Interviewer: The target is a bacterial nitroreductase domain-containing protein: MKNTILDIFHRRYACHAFLPDRVIARTDLDIVLEAGRLSPSSFGLEQWKFVAVSKTTEKMALQAACFNQPQVGSASVVVVILAKTAELNPDSEYIARLMAREYPGRALAPALANYRAFHAATDVKAWSIAQCHIAAANMMTAAATLGLDTCAIGGFDPAAIKTLLGINSDRYEIALILPIGYCADLAPEKQRLPLSELVEYR

The starting binder is a nanobody, numbered sequentially along its chain: QVQLQESGGGLVQPGGSLRLSCAASGSISKPNIMGWYRQAPGKQREPVAISLSSGYTNYAEPVKGRFTISRDNAQNKVYLQMNSLKPEDTAVYYCWLLDLVTREESWGQGTQVTVSS

The two are predicted to dock like this:
């Protein structure tokens, strides 16, 4: 498995055009969504929600709201990754439930106090969106292990997408758009800065 | 509870043009999508063009550059200008509306477009 892991990262790339007639299996989609669900998050708060869009007309509308990027409309499924916002309020039932799970017993009171201080000092939307990118990275990796292709889309009109999907703006922000399918092109050779430019051992 | 009425279909020679119109009536939410599907004999109904009430539009690949969708939000009308028509555009064209609040789809009765010598 060790050498196989690097093969997956070489295989995974940003697909810019999918085969529109190839539909991914629901069981494979569920594995990708499970990888998102099992991702780590700050305080264990699981700041994500996933909306899987497969209907052709809704994908066409999403593509338009993603500035006509063609991979959105040609993908088999488009996963819209939502970042929780209102539920991250320290006084919410969501925080009470999840913090009790993560910090049981005597750990709970100091963890709640620490979270409240963190929340007060933090751009909560940006922090929540950052957690959703951890889930997205795991989902793209899982998709690659299944022979699926993805493309992370960061360029979109959030208001148009929330209207299209009926998303409550008080509860959620759009973190990322993730088309999934079978790419029409082969994976290009990876071009990356040398590791020596990126790593300092101490 | 939403009714869609198409008009403008007919017989046209290859290379010709037609303009389809669709009027929507009934209880329609402000955020909606209006558009056109088509169904050729023996084929599945397929989307042709969509127009979001926010102003975004999109087209199916075979019609890009030849068809133009437009809408009149005040009157709840949508139009499809079809230029450079080809025999493969022969189909029944259906007006379609998706209400983005209720999530209900509505369909017109369809209008025949035939492209033939």
């Amino acid at each position: 498995m060790k050498n196989t892991i690097l093969d997956i990262f070489h295989r995974r790339y940003a697909c810019h055009a999918f085969l529109p007639d190839r539909v991914i299996a629901r069981t494979d989609l569920d594995i990708v969504l499970e990888a998102g669900r099992l991702s780590p998050s700050s305080f264990g708060l699981e700041q994500w929600k996933f909306v899987a869009v497969s209907k052709t007309t809704e994908k066409m509308a999403l593509q338009a709201a993603c500035f006509n990027q063609p991979q959105v409309g040609s993908a088999s499924v488009v996963v819209v990754i939502l970042a929780k916002t209102a539920e991250l309020n320290p006084d919410s039932e969501y925080i009470a439930r999840l913090m009790a799970r993560e910090y049981p017993g005597r750990a709970l009171a100091p963890a709640l106090a620490n979270y409240r201080a963190f929340h007060a000092a933090t751009d909560v939307k940006a922090w929540s969106i950052a957690q959703c990118h951890i889930a997205a990275a795991n989902m793209m990796t899982a998709a690659a292990t299944l022979g699926l292709d993805t493309c992370a889309i960061g360029g979109f009109d959030p208001a148009a997408i929330k209207t299209l999907l009926g998303i409550n703006s008080d509860r959620y922000e759009i973190a990322l758009i993730l088309p999934i399918g079978y790419c029409a092109d082969l994976a290009p050779e990876k071009q990356r800065l040398p590791l020596s430019e990126l790593v300092e051992y101490r | 509870q939403v009714q869609l009425q198409e008009s403008g279909g007919g017989l046209v020679q290859p290379g010709g043009s037609l303009r389809l119109s669709c009027a929507a009536s009934g209880s329609i939410s402000k955020p909606n999508i209006m558009g056109w599907y088509r169904q050729a004999p023996g084929k599945q109904r397929e989307p042709v063009a969509i127009s979001l009430s926010s102003g975004y539009t999109n087209y199916a690949e075979p019609v890009k550059g030849r068809f133009t969708i437009s809408r009149d939000n005040a009157q709840n009308k949508v139009y499809l200008q079809m230029n450079s028509l080809k025999p493969e555009d022969t189909a029944v064209y259906y007006c379609w509306l998706l209400d983005l609040v209720t999530r209900e789809e509505s369909w017109g009765q369809g209008t025949q477009v035939t492209v033939s010598s």

Where do they meet?

Designer: Mostly along a target helix running from Thr56 to Ala65, and a second bearing Ala160, Thr163 and Leu164. The target's Lys55, Glu58 and Asp157 add charge to these largely nonpolar faces. The binder uses all three CDR loops, plus framework Tyr37 and Pro47. Every structure and outcome here is a computed prediction, untested by experiment.

Interviewer: Is the binder mutant T57W/L98E, in CDR2 and CDR3, an improvement over the start?

Designer: Yes, a large predicted improvement, and it becomes the incumbent. Leu98 has no steady contact, whereas Glu98 forms a salt bridge with the target's Lys55, despite lying near the like-charged Glu58. The binder's Trp57 only grazes the target, as its threonine did. The new charge pair may explain the gain, but neither swap is tested alone.

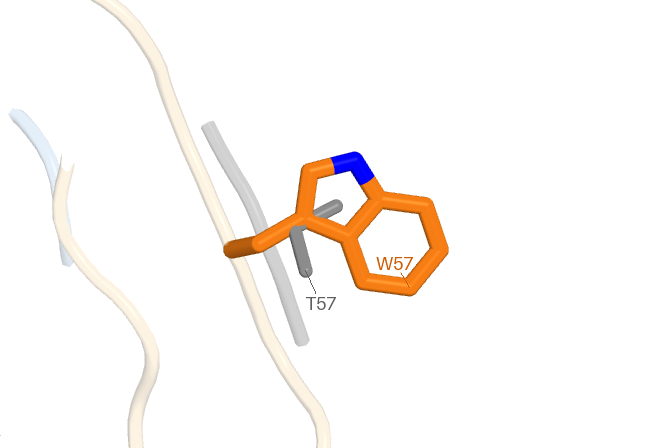
T57W has no target residue near enough to draw; in close-ups, old side chains are gray, new ones orange and target residues blue. Throughout, dashed lines are the polar contacts of just the one model drawn; only those that persist from model to model count as bonds in the text.

Interviewer: Does binding survive P31Y/I50F/N58P, across CDR1 and CDR2, intact?

Designer: No, predicted binding weakens sharply, with no reliable placement. In the incumbent, Pro31 rests on the target's Thr163, Ile50 covers its Thr57, Met60 and Ala61, and Asn58 hydrogen-bonds to its Met60 backbone. Rings may crowd these spots, and proline cannot donate that bond.

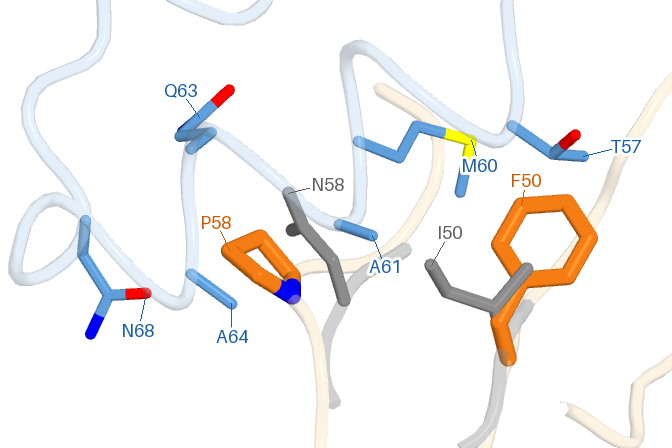
I50F and N58P, overlaid on the earlier pose, near target Thr57, Met60, Ala61 and Asn68.

Interviewer: Does Y56P/N58Y/L100Y/E105P, in CDR2 and CDR3, weaken binding?

Designer: Yes, severely in the prediction, and no convincing complex emerges. The prolines remove Tyr56's hydrogen bond to the target's Asp157 and Glu105's salt bridge to its Lys55, while tyrosines replace smaller residues facing its Met60 and Leu164. Any of these could be responsible.

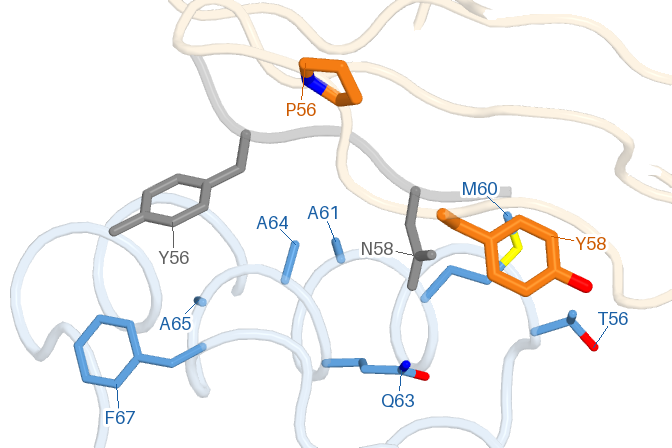
Y56P and N58Y, overlaid on the earlier pose, near target Met60, Gln63, Ala64 and Ala65.

Interviewer: Would I50L/Y56N/W96F, in the same loops, make the binder better?

Designer: Probably not; it looks far worse, and the pose shifts. Leu50 keeps only Met60 of isoleucine's three target partners. Asn56 bonds to the target's Asn68, giving up tyrosine's hold on Asp157 and the nearby alanines. Phe96 merely brushes the target's Thr57, where tryptophan packed. The lost coverage plausibly costs more than the new bond returns.

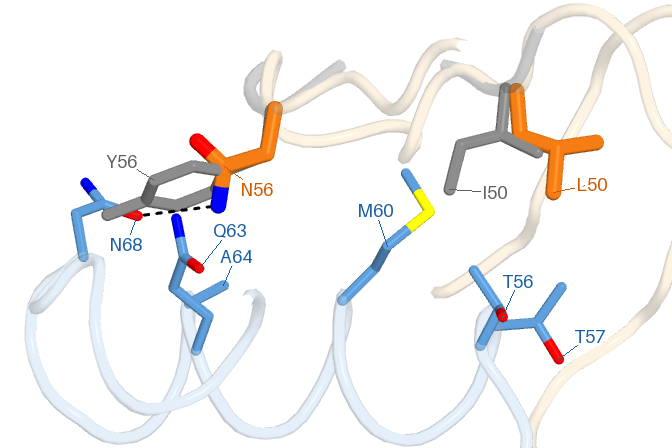
Y56N and I50L, with the old binder overlaid on the new pose, near target Thr57, Met60, Ala64 and Asn68.

Interviewer: Is P31Y/L52F/L100I/R103N, touching all three loops, an improvement over the incumbent?

Designer: No, it's a large predicted step backward, without a dependable pose. Arg103 pairs with the target's Glu58 and bonds to its Leu164 backbone, a job that short, neutral asparagine is unlikely to manage. The other swaps reshape packing on the target's Thr163, Ala61 and Leu164, so the blame is uncertain.

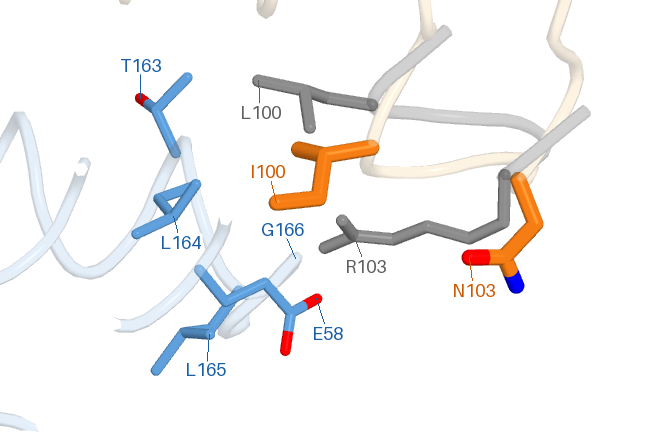
R103N and L100I, overlaid on the earlier pose, near target Glu58, Leu164 and Leu165.

Interviewer: Does binding survive Y56K/N58T/W96L, in CDR2 and CDR3, intact?

Designer: Yes, and it is predicted to improve, making this the incumbent. Lys56 turns tyrosine's hydrogen bond with the target's Asp157 into a salt bridge, while its carbon chain still lies on Ala64 and Ala160. Thr58 trades asparagine's bond to the target's Met60 backbone for bonds to Gln63 and Asn68, and packs against Met60 and Ala64. Leu96 still covers the target's Thr57. Better polar matching with packing retained is a likely explanation.

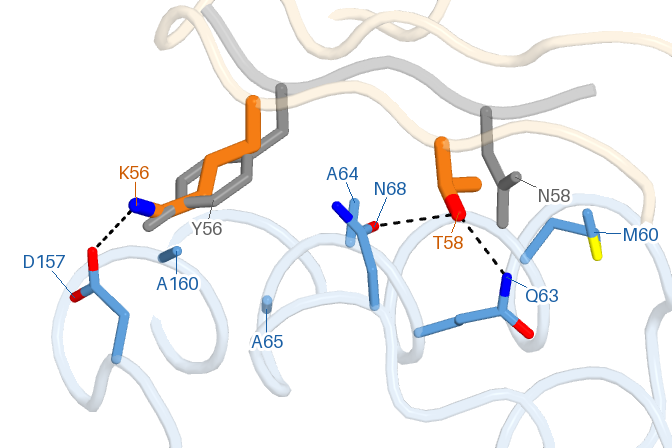
Y56K and N58T near target Met60, Gln63, Ala64, Asn68 and Asp157.

Interviewer: Does Y59H/L96E/R103I, again in CDR2 and CDR3, weaken binding?

Designer: Yes, the predicted loss is large. Ile103 makes no lasting contact, abandoning arginine's salt bridge to the target's Glu58 and its backbone bonds, including those to Leu164 and Leu165. Glu96 still meets the target's Thr57, but puts a charge where leucine sat, which may be costly. His59, like tyrosine, scarcely reaches the target.

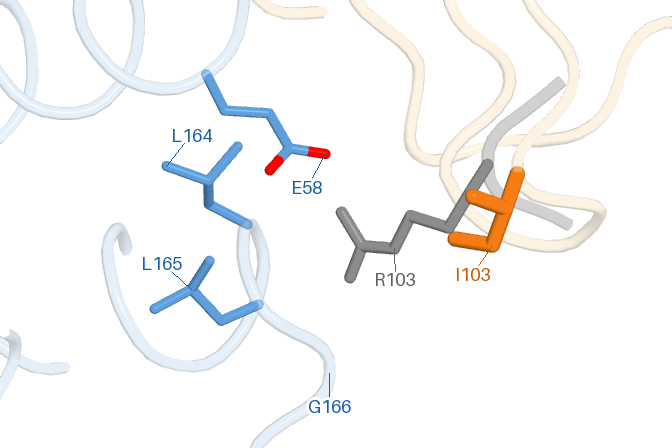
R103I near target Glu58, Leu164, Leu165 and Gly166.

Interviewer: Would K30S/K56Y/W57S/T58G, in CDR1 and CDR2, make the binder better?

Designer: Probably not; it looks much worse. Gly58 has no side chain to bond with the target's Gln63 and Asn68, and hardly meets Met60 or Ala64. Tyr56 packs broadly but reduces the Asp157 salt bridge to a hydrogen bond. Contacts at binder positions 30 and 57 stay negligible. Since tyrosine served in earlier incumbents, I suspect glycine more.

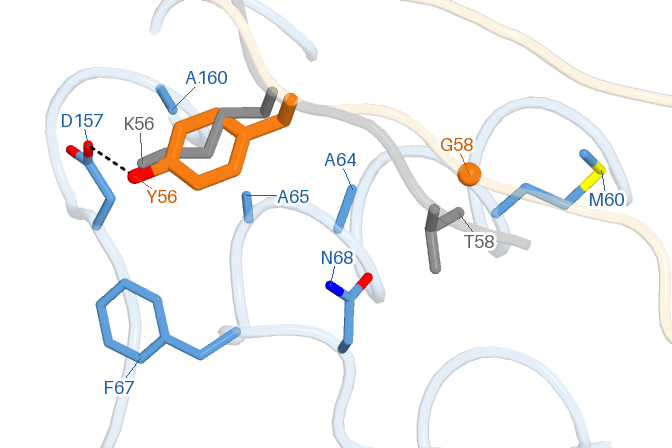
K56Y and T58G near target Met60, Ala64, Asn68 and Asp157.

Interviewer: Is P31A/L52F/L96P/R103F, spanning all three loops, an improvement?

Designer: No, it's predicted to be a long step backward, with no trustworthy pose. Phenylalanine cannot reproduce Arg103's polar contacts, and proline may distort the strand that holds Leu96 against the target's Thr57. The side chains facing its Thr163 and Ala61 change too, so no single cause stands out.

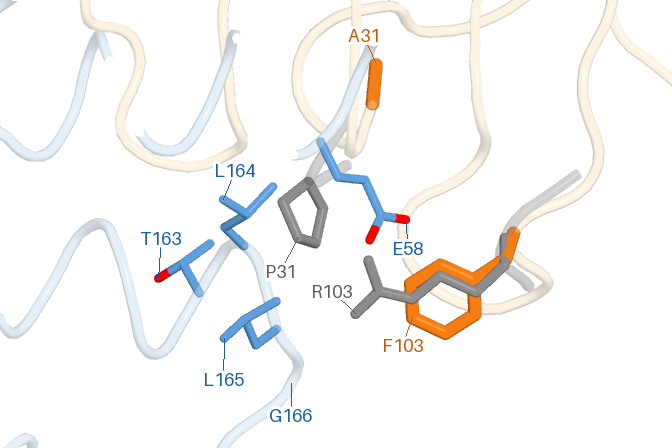
R103F and P31A, overlaid on the earlier pose, near target Glu58, Thr163 and Leu164.

Interviewer: Does binding survive L52F/K56Y/Y59I/L100F, in CDR2 and CDR3, intact?

Designer: No, modelled binding drops steeply and the placement is unresolved. Lys56's charge is gone, and rings replace the leucines on the target's Ala61 and Leu164. Every mutant carrying Phe52 so far lacks a convincing pose, which suggests limited room over Ala61, though other swaps always accompany it.

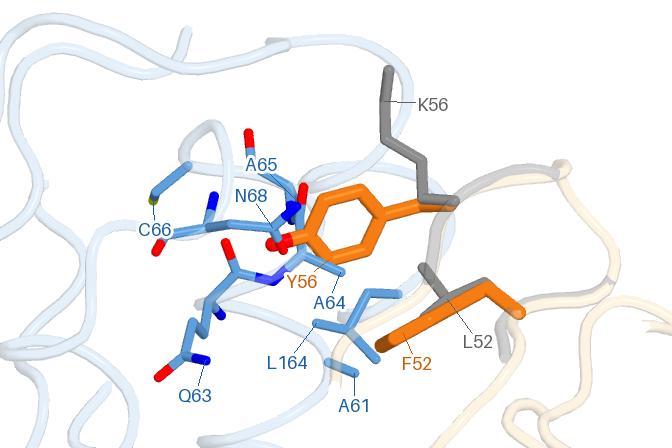
K56Y and L52F, overlaid on the earlier pose, near target Ala61, Ala64 and Ala65.

Interviewer: Does P31Y/T58G/L100V, one swap per loop, weaken binding?

Designer: Yes, heavily, by prediction. Tyr31 loses proline's contact with the target's Thr163, Gly58 again forfeits threonine's hydrogen bonds, and Val100 sits against the target's Glu58 instead of Leu164. The binder's Asn32 and Ser54 gain contacts, apparently too little to compensate.

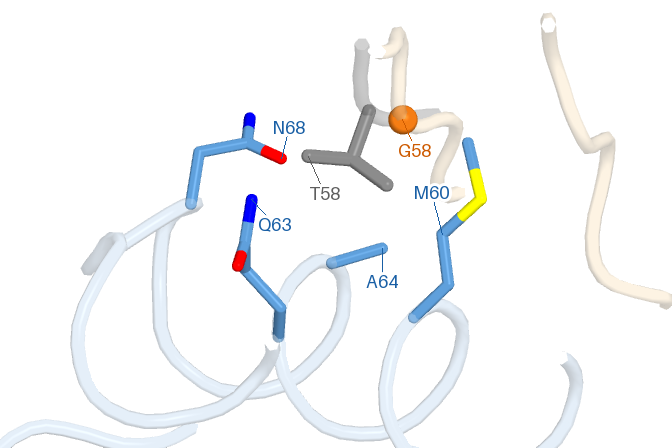
T58G near target Met60, Gln63, Ala64 and Asn68.

Interviewer: Would K30R/P31L, both in CDR1, make the binder better?

Designer: Probably not; it looks far worse and yields no credible pose. Lys30 has no stable target partner, and Pro31 packs only on the target's Thr163. Losing proline's rigidity might matter, but the contacts do not explain so large a drop.

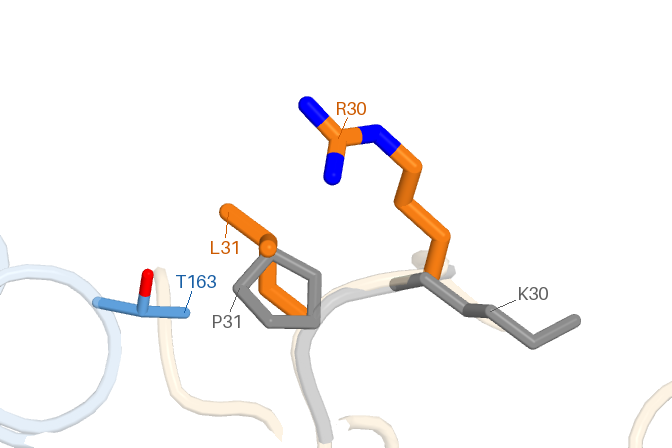
P31L and K30R, overlaid on the earlier pose, near target Thr163.

Interviewer: Is K30R/P31L/Y59L/E98Y, adding swaps in CDR2 and CDR3, an improvement over the incumbent?

Designer: Yes, a predicted improvement, and it takes over. Tyr98 gives up glutamate's salt bridge to the target's Lys55, but packs across Lys55, Thr57 and Glu58, and hydrogen-bonds to Glu58 instead of repelling it. Leu59 bonds through its backbone to the target's Gln63, which tyrosine only skimmed. Leu31 rests on the target's Thr163, and Arg30 stays free. The CDR1 pair fares badly alone, so the turnaround depends on Y59L, E98Y or both.

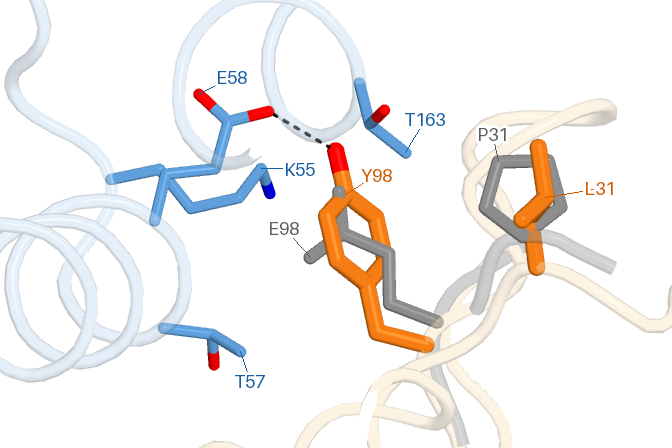
E98Y and P31L near target Lys55, Thr57, Glu58 and Thr163.

Interviewer: Does binding survive I33V/L59T, in CDR1 and CDR2, intact?

Designer: Yes, predicted binding is about the same, so the incumbent stays. The shorter Val33 loses most of isoleucine's contact with the target's Thr57. Thr59 keeps the bond to its Gln63, which uses the binder's backbone and so need not require leucine.

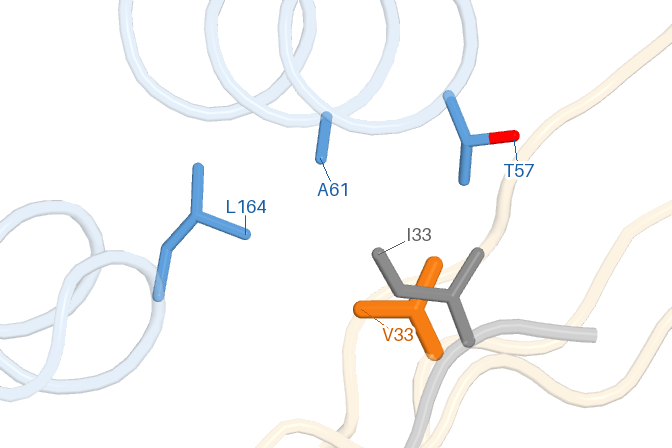
I33V near target Thr57, Ala61 and Leu164.

Interviewer: Does L31P/L59I/Y98R, across the three loops, weaken binding?

Designer: Yes, it is expected to. Arg98 forms a salt bridge with the target's Glu58 but sits near its positive Lys55. Meanwhile, the binder's Arg103 loses its links to Glu58 and Leu164, so the arginines may compete. Ile59 lacks the backbone bond to the target's Gln63, while Pro31 keeps the Thr163 contact.

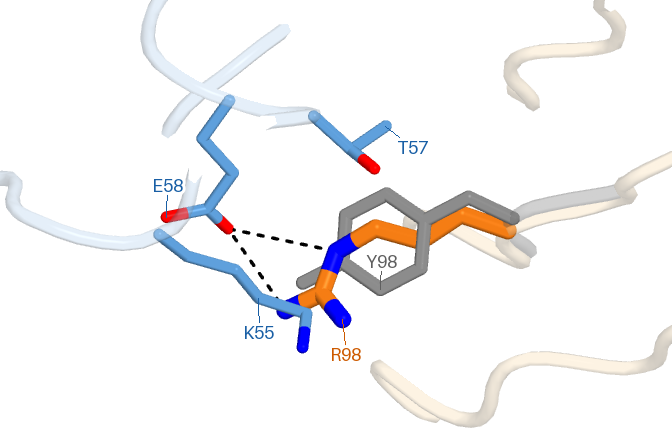
Y98R near target Lys55, Thr57 and Glu58.

Interviewer: Which design comes out best overall?

Designer: The one carrying K30R/P31L/Y56K/T57W/N58T/Y59L/W96L/L98Y relative to the start. It has a confidently modelled interface and far better predicted binding: QVQLQESGGGLVQPGGSLRLSCAASGSISRLNIMGWYRQAPGKQREPVAISLSSGKWTLAEPVKGRFTISRDNAQNKVYLQMNSLKPEDTAVYYCLLYDLVTREESWGQGTQVTVSS

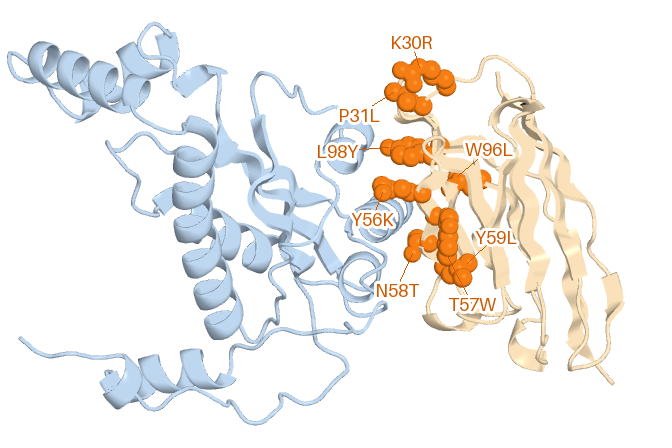
The final complex, with the target pale blue, the binder pale orange and side chains changed from the start as orange spheres.

Interviewer: What does this target want from a binder?

Designer: The predictions favor matched charges around a nonpolar center, though the grouped swaps make each assignment an inference. The binder's Lys56 pairs with the target's Asp157, Arg103 with Glu58, and Glu105 with Lys55. Between the target's opposite charges at Lys55 and Glu58, neutral tyrosine appears to suit binder position 98 best. Position 58 favors a small polar side chain, threonine, reaching the target's Gln63 and Asn68.

For packing, the predictions favor aliphatic Ile50, Leu52, Leu96 and Leu100 over the target's Thr57, Met60, Ala61 and Leu164, supported by the binder's Tyr37 and Pro47. They disfavor mutants that replace Arg103, put glycine at 58, add aromatic rings at 31, 50, 52 or 100, or introduce proline at 56, 58, 96 or 105.